Q: The target is subtilisin-chymotrypsin inhibitor-2A from Triticinae, and the binder is a nanobody, with both chains numbered straight through from their first residue.

Target sequence: MESGGATAGVGAEKNSWPEVVGLSSEEAKKKIIEHKPDASVHVVPADSFVTMDYNTGRVRVFVDSNDKVTKAPRIG

Starting nanobody: EVQLVESGGGLVQPGGSLRLSCAASGSIDSIKQQAWYRQAPGKGRELVAGILSSGRTKYADSVKGRFTISRDNAKNTLYLQMNSLRPEDTAVYYCAFGLTSRVTGGLSYYWGQGTLVTVSS

Predicted complex (target, then binder):
Amino acid sequence: MESGGATAGVGAEKNSWPEVVGLSSEEAKKKIIEHKPDASVHVVPADSFVTMDYNTGRVRVFVDSNDKVTKAPRIG
Amino acid sequence: EVQLVESGGGLVQPGGSLRLSCAASGSIDSIKQQAWYRQAPGKGRELVAGILSSGRTKYADSVKGRFTISRDNAKNTLYLQMNSLRPEDTAVYYCAFGLTSRVTGGLSYYWGQGTLVTVSS
């Protein structure tokens, strides 16, 4: 029961996906969900203003007009 | 690492004006967006005005026509001109920069500590 205690984390949790830059939004979402199955993935045009709040369940994927990821997605 | 410092807050009567400044220091990479948020007592933090790297702006409906966001990119300074102030504009005002991080490759948000604006007769 207590095997998943507060000290289990050594900071190995993935919080960004630089490997998906240049991929399509669909490919990026796939890889993100593979690591974070409960992520709320938001595909957003790179030229859009976004809220500057922090949300641990959200991963935004910024794409250009060709649906290519322009910046490494990250939790937040 | 980036530090943001707001200034220009204070006490002002209804109908008055203030100009807020936000100076950014440290390693400023690629700016995606900059914004002013505010938080009134007992309320959540809300967007007041934002500006994209392209220069496009966005304003909360409650401040349109009264507030103007602007910036001086050479000085990495963001401004908020606040005119026709009302008691409901009373809040702590925060600036925020959304930057592309060289380390993580993604968008990172940096916040100032806030500057208090009180609009009261």
């Amino acid at each position: 029961m207590e095997s998943g205690g507060a000290t289990a984390g050594v900071g190995a949790e993935k919080n960004s996906w630089p490997e998906v830059v240049g991929l399509s939004s669909e490919e990026a979402k796939k890889k993100i969900i593979e690591h974070k199955p409960d992520a709320s993935v938001h595909v957003v045009p790179a030229d859009s203003f976004v809220t500057m709040d922090y949300n641990t369940g959200r991963v935004r994927v910024f794409v250009d007009s060709n649906d290519k990821v322009t910046k490494a997605p990250r939790i937040g | 690492e980036v530090q943001l410092v707001e200034s220009g807050g204070g006490l002002v009567q209804p109908g008055g004006s203030l100009r807020l400044s936000c100076a950014a220091s440290g390693s400023i990479d690629s700016i995606k967006q900059q914004a002013w948020y505010r938080q009134a007592p007992g309320k959540g933090r809300e967007l007041v005005a934002g500006i994209l790297s392209s220069g496009r702006t966005k304003y909360a409906d409650s401040v349109k026509g009264r507030f103007t966001i602007s910036r001086d990119n050479a000085k990495n300074t963001l401004y908020l001109q606040m005119n026709s102030l009302r008691p409901e504009d009373t809040a702590v005002y925060y600036c925020a920069f959304g930057l592309t991080s060289r380390v993580t490759g993604g968008l990172s948000y940096y916040w100032g500590q806030g500057t208090l604006v009180t609009v009261s007769s």

Structures and outcomes alike are computed, not measured: each replacement is judged on a predicted complex and on how well its interface scores. The first step makes three replacements in the nanobody: Q to R at position 33 in CDR1, K to T at position 58 in CDR2, and G to S at position 106 in CDR3. What happens?

A: The predicted effect is negative, so the starting design remains the baseline. There, the Q33 side chain hydrogen-bonds to the backbone of the target's V50 and packs against its M52, K58 lies against the target's F49, and G106 makes only slight contact with A72 and R74. The triple variant has no reliably predicted placement, so its own contacts can't be read. With three replacements at once, none can be singled out for blame.

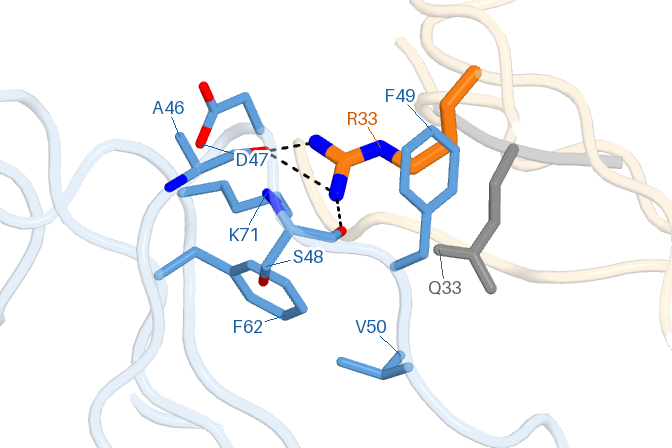
Q to R at position 33, with the old side chain in gray, the new one in orange and target residues including F49 and V50 in blue. Each close-up shows one of several predicted models, with close polar atoms joined by dashes; a bond that most other predictions lack is treated as absent in the text.

Q: Next, T to E at position 100, in CDR3. In the baseline, T100 packs against the target's K71. What does glutamate do there?

A: It is predicted to boost binding, and E100 joins the baseline. The residue still packs on K71 and now forms a salt bridge with it as well. A negative side chain facing a positive one is the likely reason. The gain comes despite a loss nearby, where the binder's S108 gives up its hydrogen bond to the target's R74.

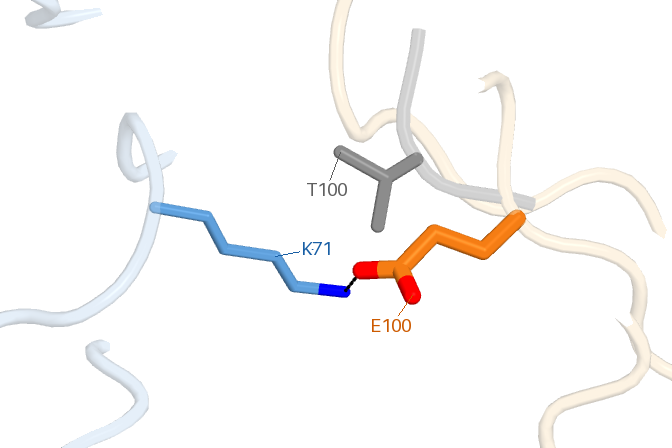
T to E at position 100, beside the target's K71.

Q: Another triple step: A to F at position 35 in CDR1, L to P at position 52 in CDR2, and G to V at position 106.

A: This scores far below the baseline, which stays unchanged. Before the step, L52 packs on the target's S48 and F49, while A35 and G106 only graze M52 and R74 respectively. The variant's pose is too uncertain to show what replaces those contacts. Proline's rigidity or phenylalanine's bulk could each be at fault, but the step can't separate them.

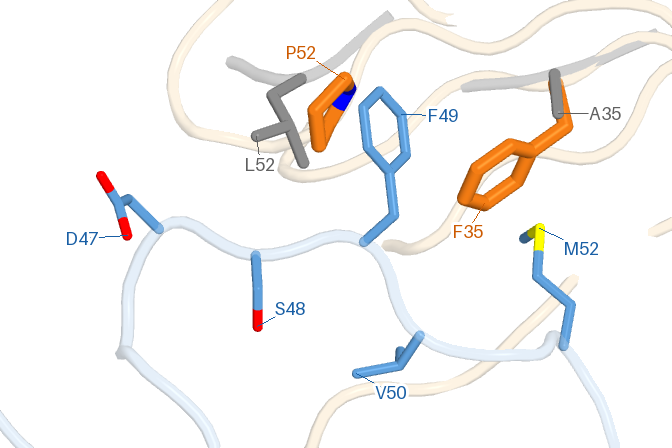
L to P at position 52 and A to F at position 35, laid onto the earlier pose near the target's S48, F49 and M52.

Q: Now K to Y at position 32, in CDR1. The lysine's side chain hydrogen-bonds to the backbone of the target's S48 and packs on F62. Does tyrosine keep that up?

A: It does, and the replacement is expected to enhance affinity, so Y32 is carried forward. The hydrogen bond to S48 and the packing on F62 both remain, and Y32 also packs on V50. An aromatic ring probably suits this greasy patch better than a charged chain. Elsewhere, the binder's S54 gains a hydrogen bond to the target's D47.

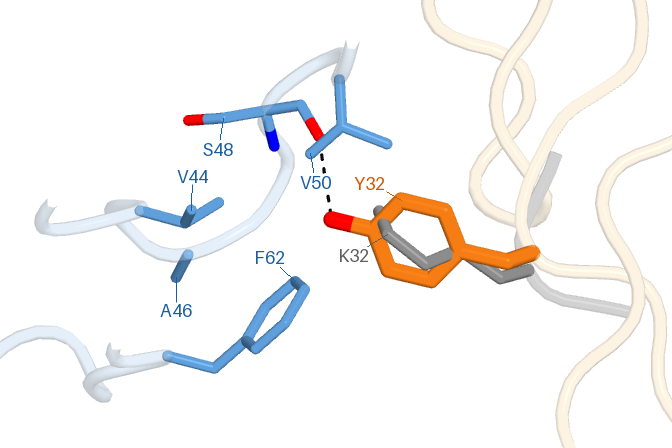
K to Y at position 32, near the target's S48, V50 and F62.

Q: Position 56 in CDR2 holds an arginine whose side chain hydrogen-bonds to the backbone of D47 and packs on that residue. What if R becomes K?

A: Essentially nothing changes in the prediction, and the baseline keeps R56. Lysine retains the hydrogen bond and the packing on D47, and adds some packing on the target's F49. Both side chains are long and positively charged, which suits an acidic neighbor and may be why they come out level.

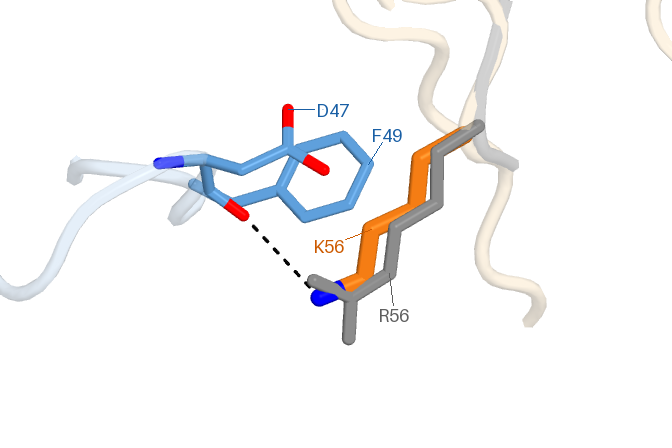
R to K at position 56, beside the target's D47 and F49.

Q: S54, also in CDR2, now has its hydrogen bond to D47. Consider S to G at position 54.

A: It is expected to reduce affinity, so S54 stays. Glycine has no side chain to offer D47, and no steady target contact remains at this position. Losing that polar contact is the simplest explanation.

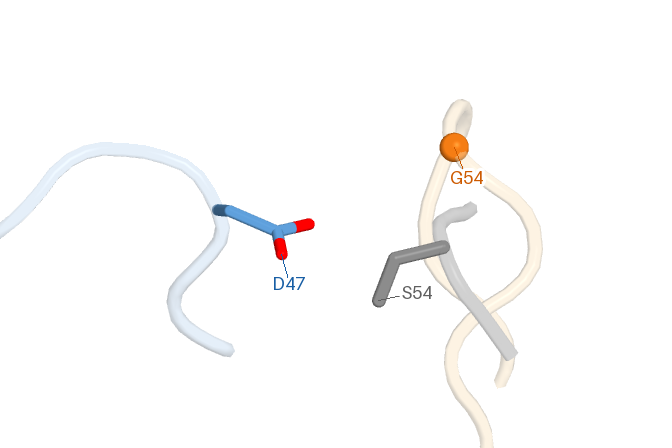
S to G at position 54, near the target's D47.

Q: And L to G at position 107, in CDR3? In the baseline the leucine touches the target's V50 and F62 only lightly.

A: Even so, the variant scores below the baseline, and L107 is retained. G107 makes just a slight contact with the target's Y54, and the binder's Y32 no longer packs on V50. The likely cost is a loss of nonpolar surface beside V50 and F62.

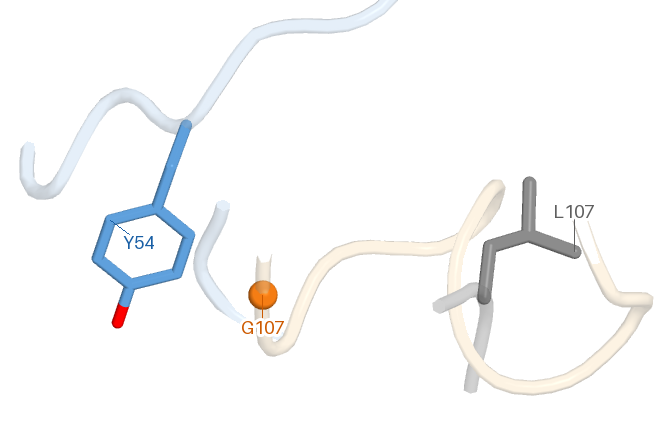
L to G at position 107, with the target's Y54.

Q: The following step combines Q to F at position 33, L to E at position 52, and G to D at position 106.

A: The predicted effect is strongly negative, and all three are dropped. In the baseline, Q33 packs on the target's F49, V50 and M52 and hydrogen-bonds to the backbone of V50. L52 packs on D47, S48 and F49, and G106 lightly touches R74. No dependable pose emerges for the variant. Placing a glutamate near the acidic D47 looks unfavorable on charge grounds, but its share of the loss is unknown.

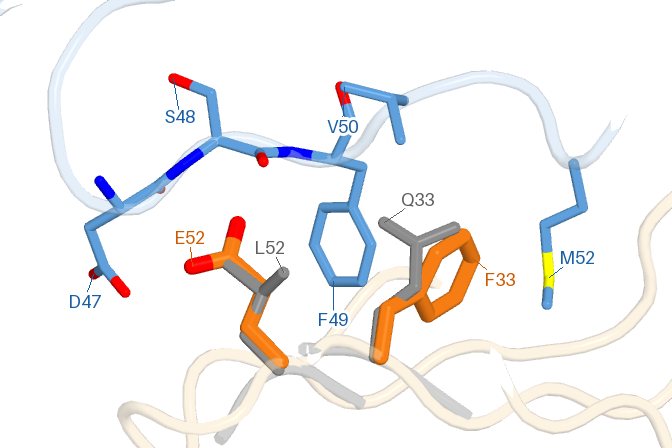
Q to F at position 33 and L to E at position 52, laid onto the earlier pose near the target's D47, F49 and V50.

Q: What about Y to L at position 32, E to T at position 100, and G to L at position 105, all together?

A: Predicted binding drops by a large margin, and the baseline holds. L32 loses the hydrogen bond to S48 and the packing on V50 and F62, keeping only slight contact with V50 and K71. T100 loses the salt bridge with K71 and merely brushes R74. L105 finds little beyond light touches on S16 and R74, and Q33 stops packing on F49. The lost polar and aromatic contacts fit the result, though the three effects remain entangled.

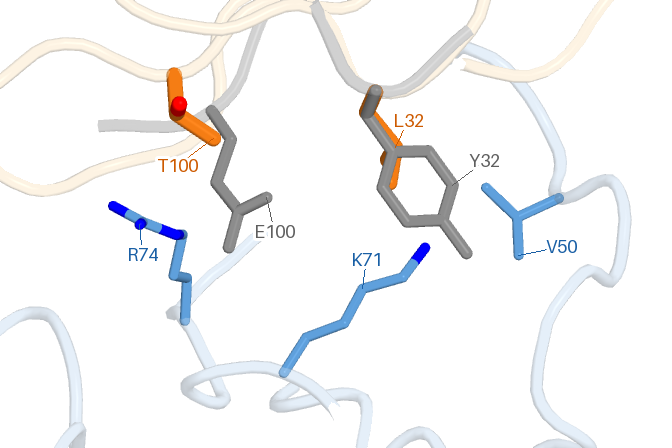
Y to L at position 32 and E to T at position 100, near the target's V50, K71 and R74.

Q: A96 in CDR3 packs on the target's M52. Would a larger side chain, A to Y at position 96, do more?

A: No: it scores far below the baseline, and A96 stays. The model can't settle on a placement for the variant, so no new contacts can be described. The much greater size of tyrosine may be more than this spot accommodates.

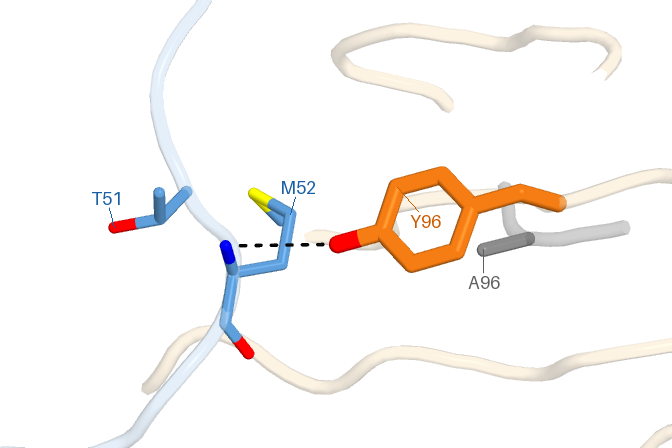
A to Y at position 96, near the target's T51 and M52.

Q: Two residues along is G98, which just grazes M52. Try G to A at position 98.

A: This one is predicted to boost binding, and A98 enters the baseline. The alanine packs on the target's M52, a modest nonpolar addition beside a nonpolar side chain. Two other binder residues also gain contacts: Y37 packs on M52, and T104 packs on R74.

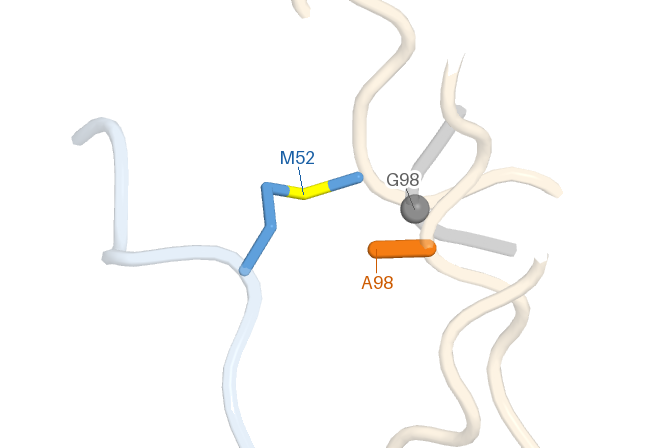
G to A at position 98, beside the target's M52.

Q: Back to position 33, this time with Q to W alone.

A: Affinity is expected to fall sharply, and Q33 remains. The glutamine packs on the target's F49 and M52 and hydrogen-bonds to the backbone of V50, whereas the tryptophan variant yields no trustworthy pose. Since this replacement stands alone, the loss belongs to it. Tryptophan's size is a plausible cause.

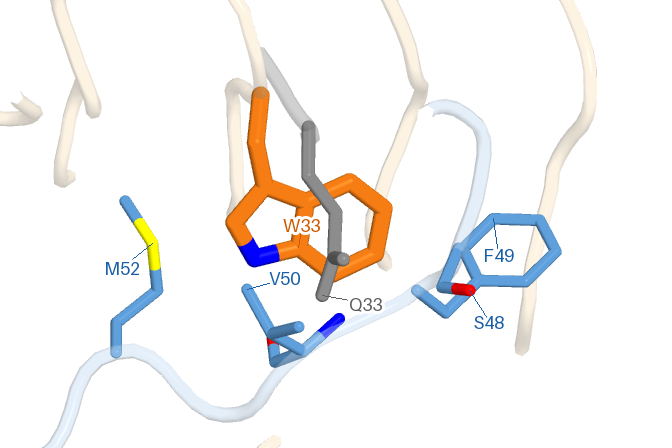
Q to W at position 33, near the target's F49, V50 and M52.

Q: Now three together: L to M at position 52, E to W at position 100, and T to N at position 104.

A: The set scores above the baseline, and all three are carried forward. M52 of the binder packs on the same D47, S48 and F49 as the leucine did. W100 gives up the salt bridge with K71 but packs on both K71 and F62. N104 still packs on R74 and hydrogen-bonds to it through its own backbone, while Y37 loses its packing on the target's M52. The broad aromatic contact at position 100 may help, but this step alone can't assign the credit.

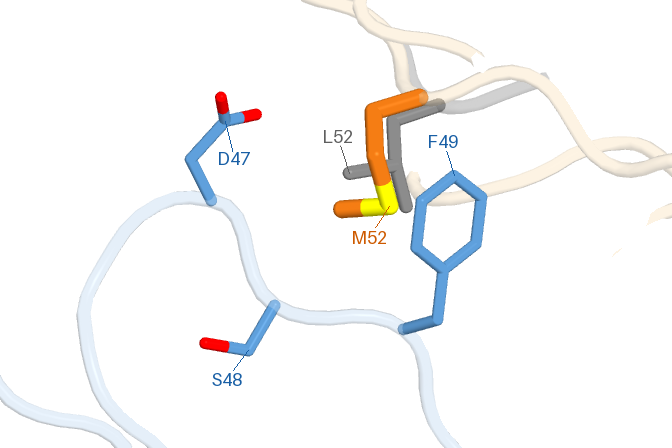
L to M at position 52, near the target's D47, S48 and F49.

Q: I51 in CDR2 touches the target's F49 lightly. What follows from I to L at position 51?

A: The prediction is practically level, so the baseline keeps I51. L51 makes the same light contact with F49, as might be expected from two nonpolar side chains of equal size. The binder's R56 does lose a salt bridge with D47, yet the overall result barely registers it.

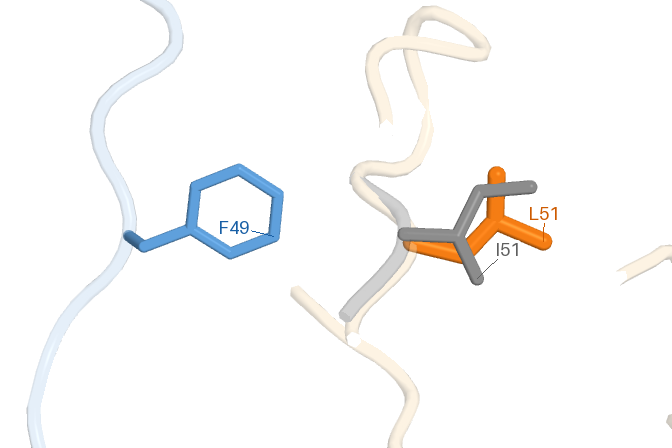
I to L at position 51, beside the target's F49.

Q: Position 100 can now be tested by itself. What does W to E do there?

A: It is predicted to diminish binding, and W100 stays. The glutamate restores the salt bridge with K71 and still packs on it, but the packing on F62 is gone. In this setting, aromatic contact with F62 seems worth more than the charge pairing.

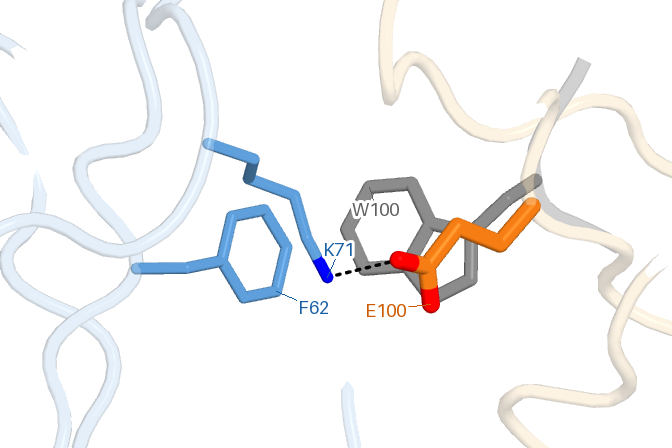
W to E at position 100, near the target's F62 and K71.

Q: Then M to I at position 52, R to T at position 56, and G to P at position 106, in one step.

A: The predicted effect is negative, and none is kept. I52 holds the same packing on D47, S48 and F49. T56 loses the hydrogen bond and the salt bridge with D47, keeping only faint contact with D47 and F49. P106 gains packing on R74, N104 loses its own, and the binder's Y37, A98 and W111 all pack on the target's M52. The lost charge contact at D47 is a likely contributor, not a proven one.

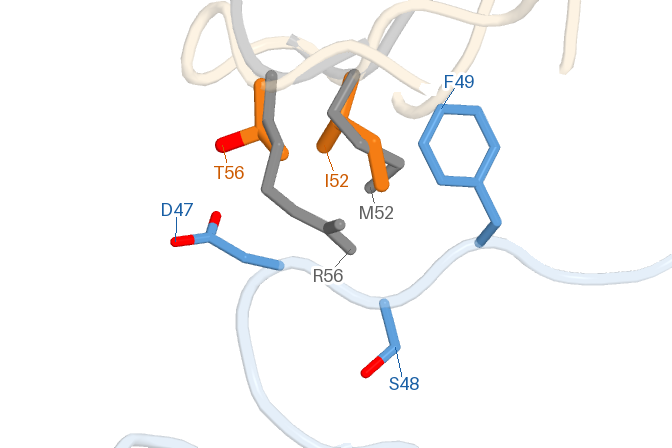
M to I at position 52 and R to T at position 56, near the target's D47, S48 and F49.

Q: What if position 100 stays nonpolar but gives up the aromatic ring, W to L?

A: That scores below the baseline too, so W100 remains. L100 packs on K71 but no longer on F62. Leucine is smaller and lacks the ring, which probably explains the lost reach.

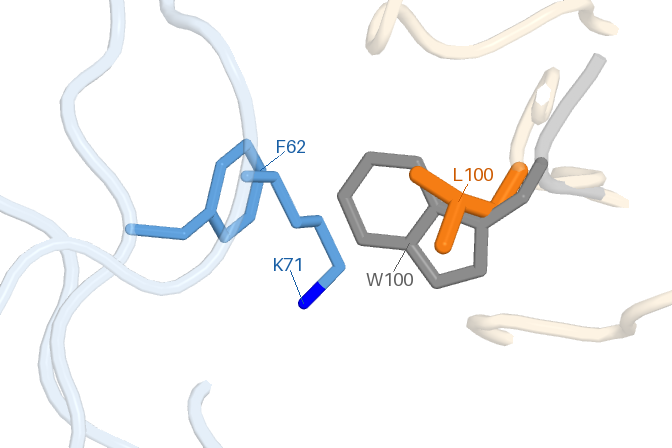
W to L at position 100, near the target's F62 and K71.

Q: And G to K at position 106, on its own?

A: There is no real difference in the prediction, and G106 is retained. K106 packs on the target's R74, but N104 stops doing so, so one contact seems to be traded for another. Two positive side chains side by side would not be expected to attract.

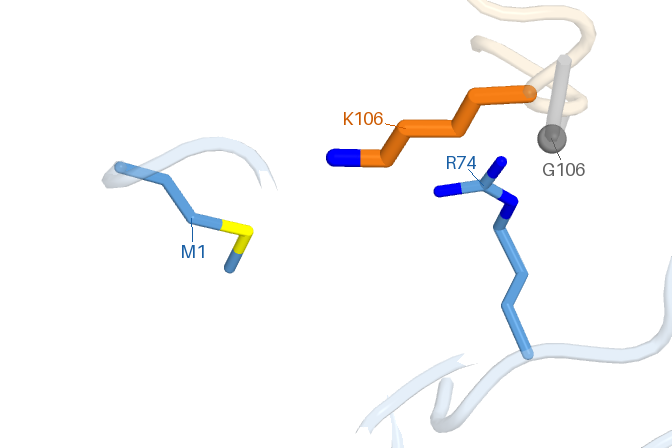
G to K at position 106, near the target's M1 and R74.

Q: Which design stands at the end, and how does it compare with the start?

A: The best is the baseline carrying Y32, M52, A98, W100 and N104. It is predicted to bind far better than the starting nanobody, with a confidently modelled interface.

Final nanobody: EVQLVESGGGLVQPGGSLRLSCAASGSIDSIYQQAWYRQAPGKGRELVAGIMSSGRTKYADSVKGRFTISRDNAKNTLYLQMNSLRPEDTAVYYCAFALWSRVNGGLSYYWGQGTLVTVSS

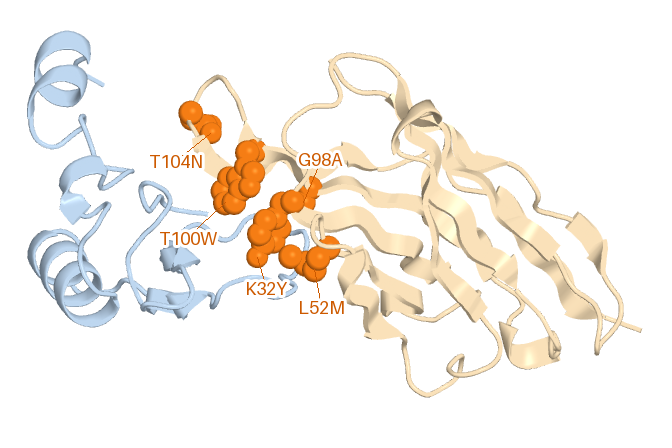
The whole final complex, with the target in pale blue, the binder in pale orange and the side chains that differ from the start as orange spheres.

Q: So what does this target want from a binder?

A: The predictions favor a binder that covers the nonpolar surface of F49, V50, M52 and F62 while answering the charged residues around it.

In CDR1, position 32 favors tyrosine, which pairs a ring against V50 and F62 with a hydrogen bond to S48. Position 33 favors glutamine: tryptophan alone fares far worse, and arginine and phenylalanine appear only in losing combinations.

In CDR2, position 52 wants a nonpolar side chain over D47, S48 and F49. Leucine and methionine both serve, though their ranking is never isolated. Serine at 54 earns its place through D47, and position 56 accepts either arginine or lysine.

In CDR3, position 100 matters most clearly. Glutamate improves on threonine by pairing with K71, but tryptophan, reaching F62 as well, outscores both glutamate and leucine in the later design. Alanine suits positions 96 and 98, where it packs on M52, and leucine is preferred to glycine at 107. Asparagine at 104 contacts R74, but its own value is untested.

What to avoid is bulk at 33 and 96, and the loss of side chains that touch D47 or F62. Proline or acid at 52 is suspect, though seen only in combinations. Position 106 tolerates lysine without gaining from it.